# Nanobody mutations against ribosomal silencing factor RsfS

The target is ribosomal silencing factor RsfS from Spirochaetota.

Target sequence: MKKEQEIAKEFIKILDDKKVEDISCIMISEALPIADYFIIGTVQSSHQVSAIVKEAEDLARKFNFRIINRHATEQNGWFLLDFNIVIIHLFTPEMREYYQLENLWKKYAVNKESLEPLKH

Starting nanobody, numbered sequentially along the chain: QVQLVESGGGLVQAGGSLRLSCAVSGRTSGILAVGWFRQAPGKEREFVAGILLPYNYPYVADSAKGRFTISRDNAKNSVYLQMDSLKPEDTALYYCAASTRLVTLKEAREEGFQYWGQGTQVTVSS

Backbone model:
Amino acid sequence: MKKEQEIAKEFIKILDDKKVEDISCIMISEALPIADYFIIGTVQSSHQVSAIVKEAEDLARKFNFRIINRHATEQNGWFLLDFNIVIIHLFTPEMREYYQLENLWKKYAVNKESLEPLKH
Amino acid sequence: QVQLVESGGGLVQAGGSLRLSCAVSGRTSGILAVGWFRQAPGKEREFVAGILLPYNYPYVADSAKGRFTISRDNAKNSVYLQMDSLKPEDTALYYCAASTRLVTLKEAREEGFQYWGQGTQVTVSS
């Protein structure tokens, strides 16, 4: 298992532990050279997001990689957390439905446990 | 509620350079992509370059790759198209466009952009 996959799985575990709903993962490196993975999930409050950010930053320090952009792009229910190898997109239910981020790159979607490409 | 104003066009000799500027104003927090399109006489409008704002990711179309560079200045809410090694074929009306959604810049089409500037003319003489 590659180091990038190990890192992505650790971030997914944080989201799962914090009760993020409908977690999906995209191997974005196949589409854009900005990260290896997008991890997308649904959140219900900014408190939930703050808890996720705290643990995600601790994880980034554990892997000793440089954090390029750790600022959420707050736009009424969309939180973008850039950890270099992984970019996490957290949406309120309304904003997830509005943006439908997964649909844009759905052909690069992977199973969140195995990180293998999804079947049609 | 979003306004785009292009500037920097003009007349230049082949091999020269121009820098186009797109000033973005109004309710800019919802803008996720900015692109440059151009339309030569008798031709359809074509994508030239664009940037995905949340990721600061630039993309330049193949026809301009290596000669044009797109960048942004967040402090001024501006996007720039630096055009070097200009050719007569680059003569066109250049439009700045903005999208409220993420778009696939490699396959960018004008229908993906909701806001448009008035255009700035670039004329490259031999």

All structures and outcomes here are model predictions, and none comes from an experiment.

## L32N and T100R

In the binder, Leu32 of CDR1 packs against the target's Trp78 and Tyr99, while Thr100 of CDR3 only grazes the target's Tyr98 and Tyr99. Together, L32N and T100R are expected to lower affinity sharply. The variant has no reliable pose, so its contacts cannot be read. Both mutations add polarity beside aromatic rings, but their effects cannot be separated here. The starting design remains the running best.

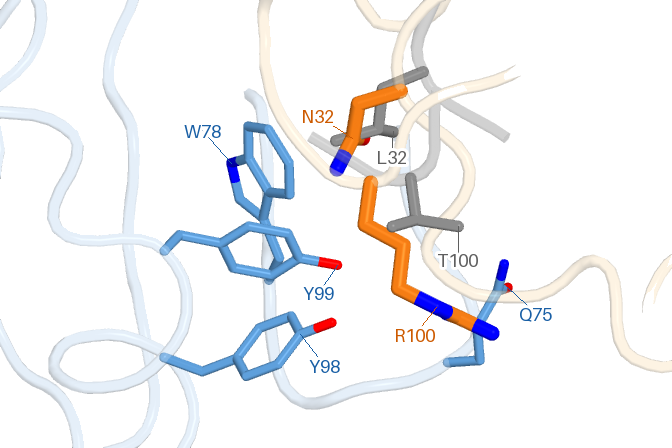
L32N and T100R near target Gln75, Trp78, Tyr98 and Tyr99, with old side chains in gray, new ones in orange and target residues in blue. These views use one predicted model apiece and draw its polar contacts as dashes; the description keeps to bonds found in a majority of the models.

## L32Q, R101Y and T104V

Binder Leu32 lies against target Trp78 and Tyr99. In CDR3, Arg101 packs on target Tyr98 and hydrogen-bonds to its backbone, and Thr104 brushes target Leu104. In this variant, predicted recognition of the target is far poorer than in the running best. No dependable complex emerges. Tyrosine may fit poorly where a flexible, positive side chain sat, though the other mutations could matter as much.

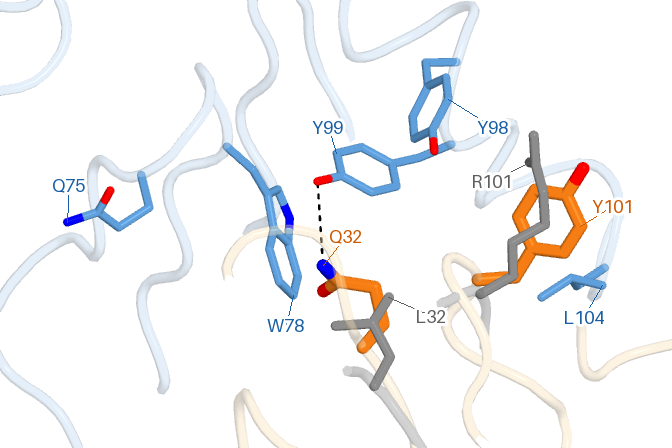
R101Y and L32Q with target Gln75, Trp78, Tyr98, Tyr99 and Leu104.

## T100R and R101K

These CDR3 neighbours face a helical part of the target, Thr100 lightly touching its Tyr98 and Tyr99, and Arg101 both packing on and hydrogen-bonding to its Tyr98. Versus the running best, the variant is predicted to bind about equally well. Arg100 stays peripheral, and Lys101 keeps the packing without the hydrogen bond, which therefore looks dispensable. Since T100R is tolerated here, L32N becomes the likelier culprit in the first variant. Neither mutation is carried forward.

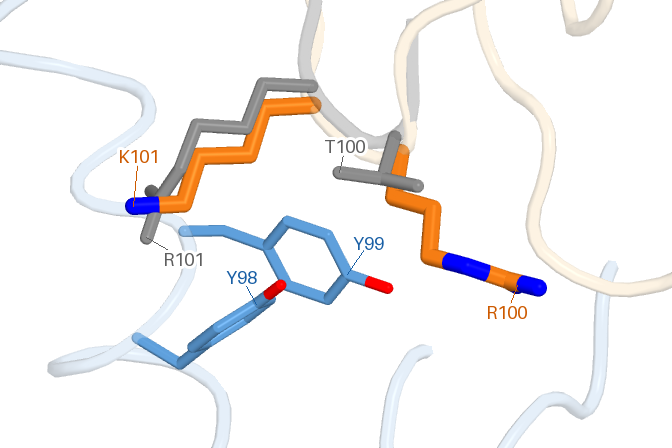
R101K and T100R beside target Tyr98 and Tyr99.

## Y55V and V103I

Binder Tyr55, in CDR2, packs against the target's loop residue Ile34 and strand residues Phe38, Leu80, Ile87 and His89, and hydrogen-bonds to that histidine. Val103, in CDR3, skims target Leu104. The computed consequence for complex formation is a large loss, with no trustworthy pose. Valine has neither tyrosine's reach nor its hydroxyl, so an underfilled hydrophobic site is a likelier cause than the conservative V103I.

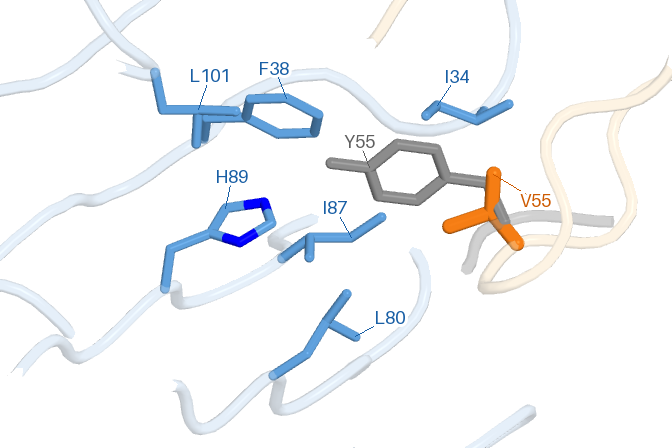
Y55V, overlaid on the earlier design's pose, with target Ile34, Phe38, Leu80, Ile87, His89 and Leu101.

## S29D, Y55W and Y57D

Binder Ser29, in CDR1, makes a backbone hydrogen bond to target Gln75. Tyr55 fills the site around target Phe38 and His89, and Tyr57, also in CDR2, rests on the target's Leu32, Pro33 and Ile34 loop. The variant's modelled binding falls far below that of the running best, and its placement is uncertain. Tryptophan may be too broad for the Tyr55 site, and aspartate puts a charge against a nonpolar loop.

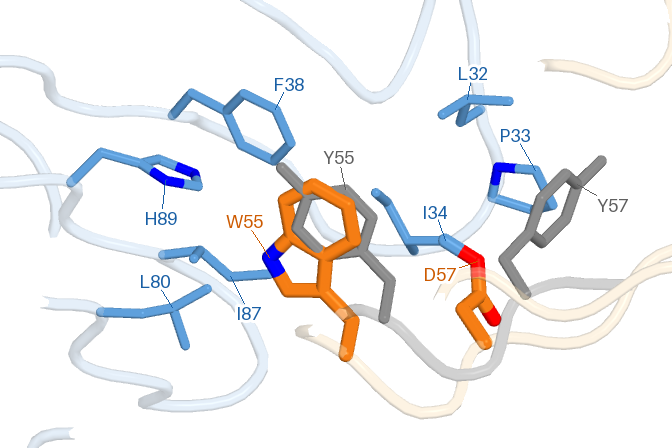
Y55W and Y57D with target Leu32, Pro33, Ile34, Phe38, Leu80, Ile87 and His89.

## L32W and Y57W

Binder Leu32 contacts target Trp78 and Tyr99, and binder Tyr57 covers the target loop from Leu32 to Ile34. The double tryptophan variant shows greatly reduced predicted binding. It finds no convincing pose. Extra aromatic surface helps only where there is room, and either new ring may crowd the interface.

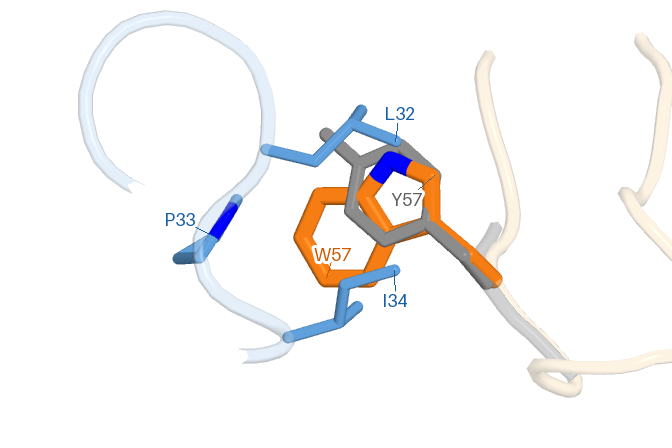
Y57W beside target Leu32, Pro33 and Ile34.

## G30V and Y57Q

Binder Gly30, in CDR1, is marginally in contact with target Gln75, while Tyr57 lies on target Leu32, Pro33 and Ile34. G30V with Y57Q is expected to weaken affinity severely, and the model cannot place the variant with confidence. Glutamine lacks a flat ring to lay on the target loop, and a branched valine could restrict the backbone of CDR1.

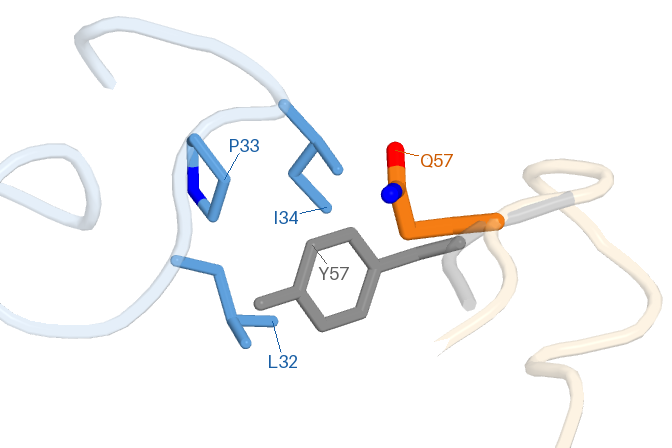
Y57Q facing target Leu32, Pro33 and Ile34.

## P54V and R101V

Binder Pro54, in CDR2, just reaches the target's strand residues Trp78 and Leu80. Arg101 engages target Tyr98 through packing and a hydrogen bond. Predicted recognition is much poorer than in the running best, with no settled pose. Lysine is tolerated at binder position 101, so valine may be too short to lie along the target's ring, although a contribution from P54V cannot be excluded.

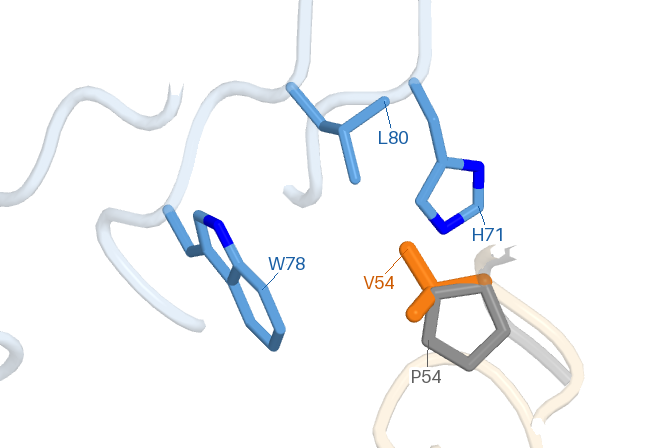
P54V near target His71, Trp78 and Leu80.

## G30S, R101K and L102P

Binder Gly30 grazes target Gln75, Arg101 leans on target Tyr98, and Leu102, in CDR3, packs against the target's helical Leu101 and Trp105. Versus the running best, the variant is predicted to bind far worse. There is no credible complex to inspect, so contacts do not explain the loss. Removing a glycine and adding a proline both alter backbone freedom, and the loops may not accommodate this particular combination.

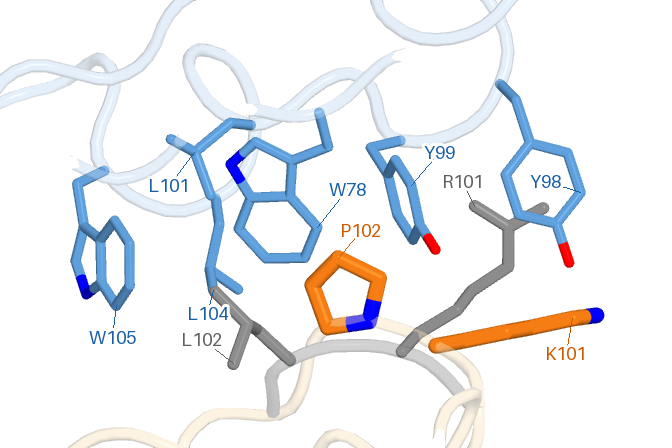
L102P and R101K, overlaid on the earlier design's pose, with target Trp78, Tyr98, Tyr99, Leu101, Leu104 and Trp105.

## L32A, Y57H and L102M

Each old binder residue provides packing: Leu32 on target Trp78 and Tyr99, Tyr57 on the target loop around Pro33, and Leu102 on target Leu101 and Trp105. The modelled effect on complex formation is a steep loss, leaving the pose unresolved. Histidine is smaller and more polar than tyrosine, and disturbing all these patches at once may leave too little to hold the binder in place.

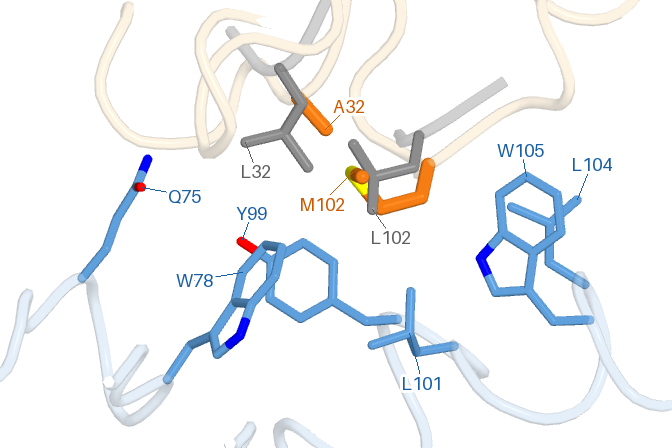
L102M and L32A with target Gln75, Trp78, Tyr99, Leu101, Leu104 and Trp105.

## L32F and L52I

The binder's Leu32 sits against target Trp78 and Tyr99, and its Leu52, in CDR2, lightly touches the target's own Leu32. In the prediction, this variant underperforms the running best by a wide margin and docks without confidence. Both mutations stay hydrophobic, which points to shape: phenylalanine is bulkier than leucine, and isoleucine branches closer to the backbone.

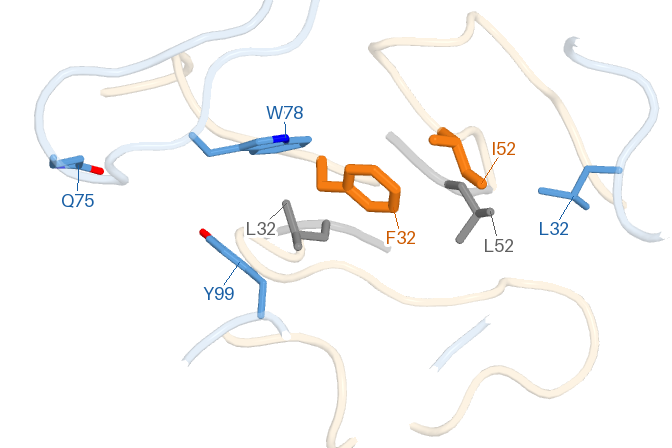
L32F and L52I with target Leu32, Gln75, Trp78 and Tyr99.

## L32G and L102T

Binder Leu32 packs on target Trp78 and Tyr99, and binder Leu102 on target Leu101 and Trp105. The variant shows much weaker computed binding, with no well-defined pose. Glycine removes a side chain and loosens CDR1, while threonine is shorter and more polar than leucine, so packing is plausibly lost at both sites with nothing to replace it.

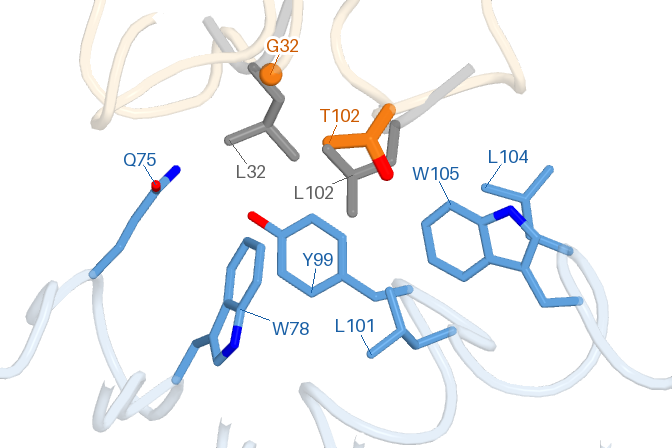
L102T and L32G, overlaid on the earlier design's pose, with target Gln75, Trp78, Tyr99, Leu101, Leu104 and Trp105.

## G30R, P54K and Y57R

Binder Gly30 and Pro54 make glancing contacts, the first with target Gln75 and the second with target Trp78 and Leu80. Tyr57 packs on the target loop around Pro33. These mutations are expected to reduce affinity drastically, and no reliable pose results. Long, charged side chains probably suit this largely nonpolar surface poorly, since burying them costs hydration. The starting design is still the running best.

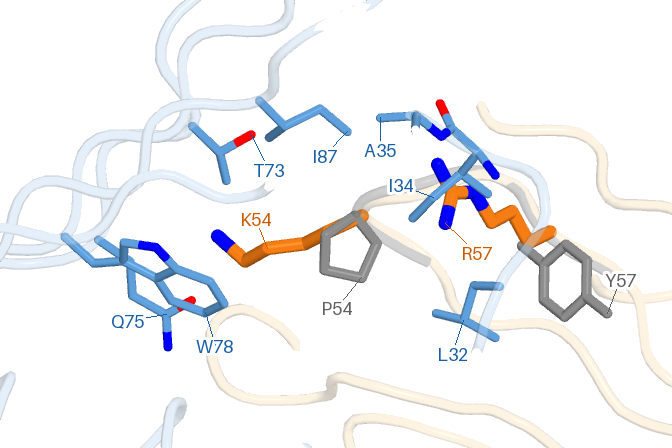
Y57R and P54K, overlaid on the earlier design's pose, with target Leu32, Ile34, Ala35, Thr73, Gln75, Trp78 and Ile87.

## P54I, T100R and L102P

Binder Pro54 skims target Trp78 and Leu80, Thr100 skims target Tyr98 and Tyr99, and Leu102 packs on target Leu101 and Trp105. In this variant, predicted recognition is improved over the running best.

Ile54 now packs properly on target Trp78 and Leu80, while Arg100 only brushes target Tyr99. Pro102 lies against target Tyr99 and Leu101, and binder Thr104 picks up the contact with target Trp105. Isoleucine plausibly fills space that the old proline left open, as CDR3 settles differently on the helical patch. No mutation is isolated, and L102P also appeared in an earlier predicted loss, so context matters. All three are carried forward in the new running best.

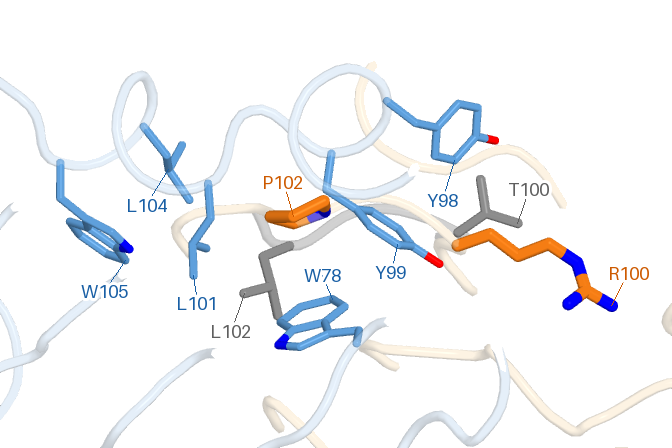
L102P and T100R with target Trp78, Tyr98, Tyr99, Leu101, Leu104 and Trp105.

## G30S, L32N and R101K

In the running best, binder Gly30 has no steady target contact, Leu32 packs on target Trp78 and Tyr99, and Arg101 hydrogen-bonds to the backbone of target Tyr98. Versus that design, the variant is predicted to bind much worse, and its pose is unreliable. Giving up the leucine's packing and the arginine's hydrogen bond with no compensating contact may be too costly. None of the mutations is kept.

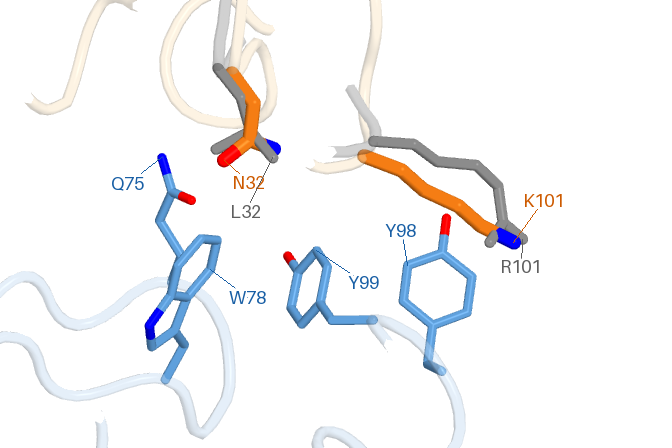
L32N and R101K near target Gln75, Trp78, Tyr98 and Tyr99.

## L32N, R101K and T104N

Binder Leu32 again starts on target Trp78 and Tyr99, and Arg101 on the backbone of target Tyr98. Thr104 packs against target Leu104 and Trp105. The computed consequence for complex formation is a gain.

Asn32 retains packing on target Trp78, Lys101 packs on target Tyr98, and Asn104 keeps the threonine's partners. Elsewhere in CDR3, Lys106 gains a hydrogen bond to the backbone of target Ala31. This variant differs from the previous one only at binder positions 30 and 104, so Asn104, the retained Gly30, or both seem to make the shared mutations workable. It becomes the running best.

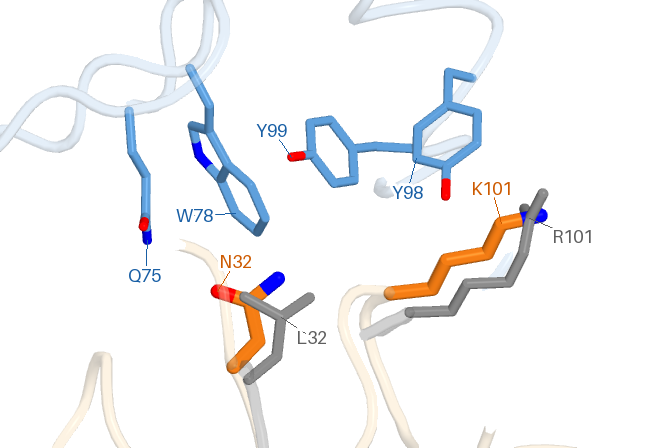
L32N and R101K beside target Gln75, Trp78, Tyr98 and Tyr99.

## G30S and Q114D

Binder Gly30 now makes a backbone hydrogen bond to target Gln75, whereas Gln114, in CDR3, has no steady contact with the target. The variant's predicted binding outperforms the running best.

Neither Ser30 nor Asp114 holds a lasting target contact. Binder Leu52 gains packing on target Leu32, while Asn32 loosens from target Trp78 and Asn104 from target Leu104. These contacts do not explain the gain, which may arise indirectly through loop shape or charge. Ser30 is evidently acceptable in this setting, and both mutations are carried forward.

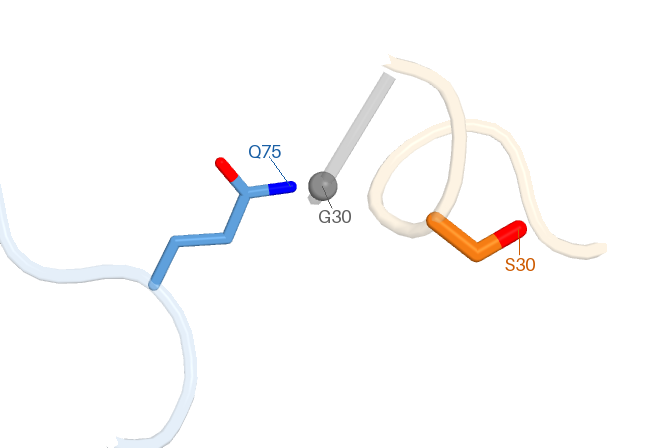
G30S near target Gln75.

## N32V, Y57I and K106I

Binder Asn32 grazes target Trp78 and Tyr99, Tyr57 packs on target Leu32, Pro33 and Ile34, and Lys106 hydrogen-bonds to the backbone of target Ala31. The variant shows strongly reduced predicted binding and no dependable pose. Isoleucine offers neither tyrosine's flat ring nor lysine's hydrogen-bonding amine, so added hydrophobicity probably cannot make up for those specific interactions. The running best is unchanged.

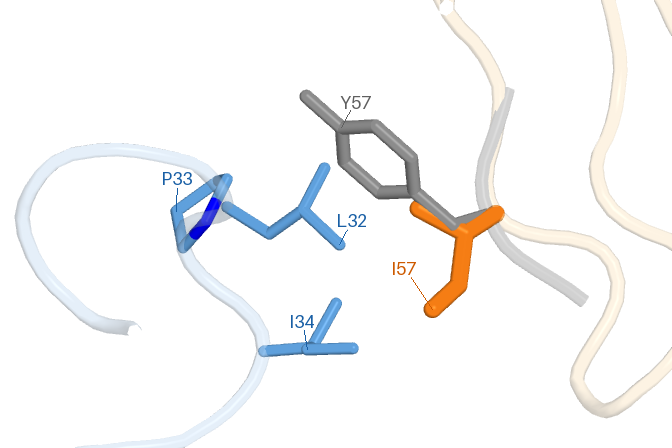
Y57I, overlaid on the earlier design's pose, with target Leu32, Pro33 and Ile34.

## The final design

The best design overall carries G30S, L32N, P54I, T100R, R101K, L102P, T104N and Q114D. It is predicted to bind far better than the starting nanobody, with a confidently modelled interface.

Final sequence: QVQLVESGGGLVQAGGSLRLSCAVSGRTSSINAVGWFRQAPGKEREFVAGILLIYNYPYVADSAKGRFTISRDNAKNSVYLQMDSLKPEDTALYYCAASRKPVNLKEAREEGFDYWGQGTQVTVSS

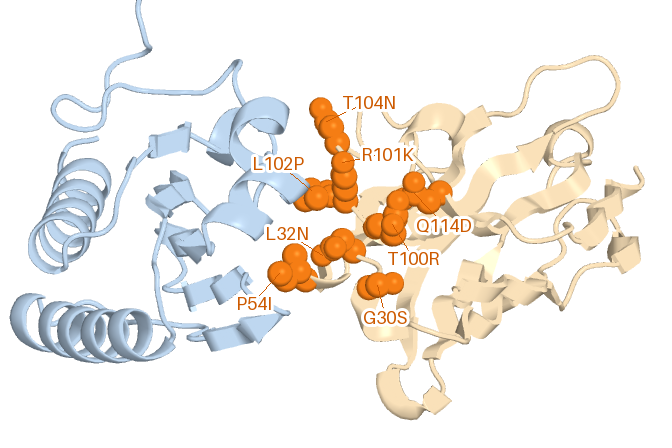
The whole final complex, with the target in pale blue, the binder in pale orange and the side chains that differ from the start as orange spheres.

## What this target wants from a binder

The predictions favor a hydrophobic and aromatic CDR2. Binder Tyr55 fills the site formed by target Ile34, Phe38, Leu80, Ile87 and His89, hydrogen-bonding to the histidine, and Tyr57 covers the target loop from Leu32 to Ile34. Every variant replacing either tyrosine fares far worse, though always with other mutations present. Alongside them, binder Leu52 meets target Leu32, and Ile54 packs on target Trp78 and Leu80.

In CDR3, the models favor a long, positive side chain at position 101 along target Tyr98, a compact proline at 102 against target Trp78, Tyr99 and Leu101, and asparagine at 104 on target Trp105. Hydrogen bonds from binder Lys106 to the backbone of target Ala31, and from the backbone of binder Ser29 to target Gln75, complete the interface.

The predictions disfavor charges at binder positions 54 and 57, bulky rings at 32, and stripping several packing contacts at once. They also favor judging mutations in combination, because G30S, L32N, R101K and L102P each appear both in large predicted losses and in the best design.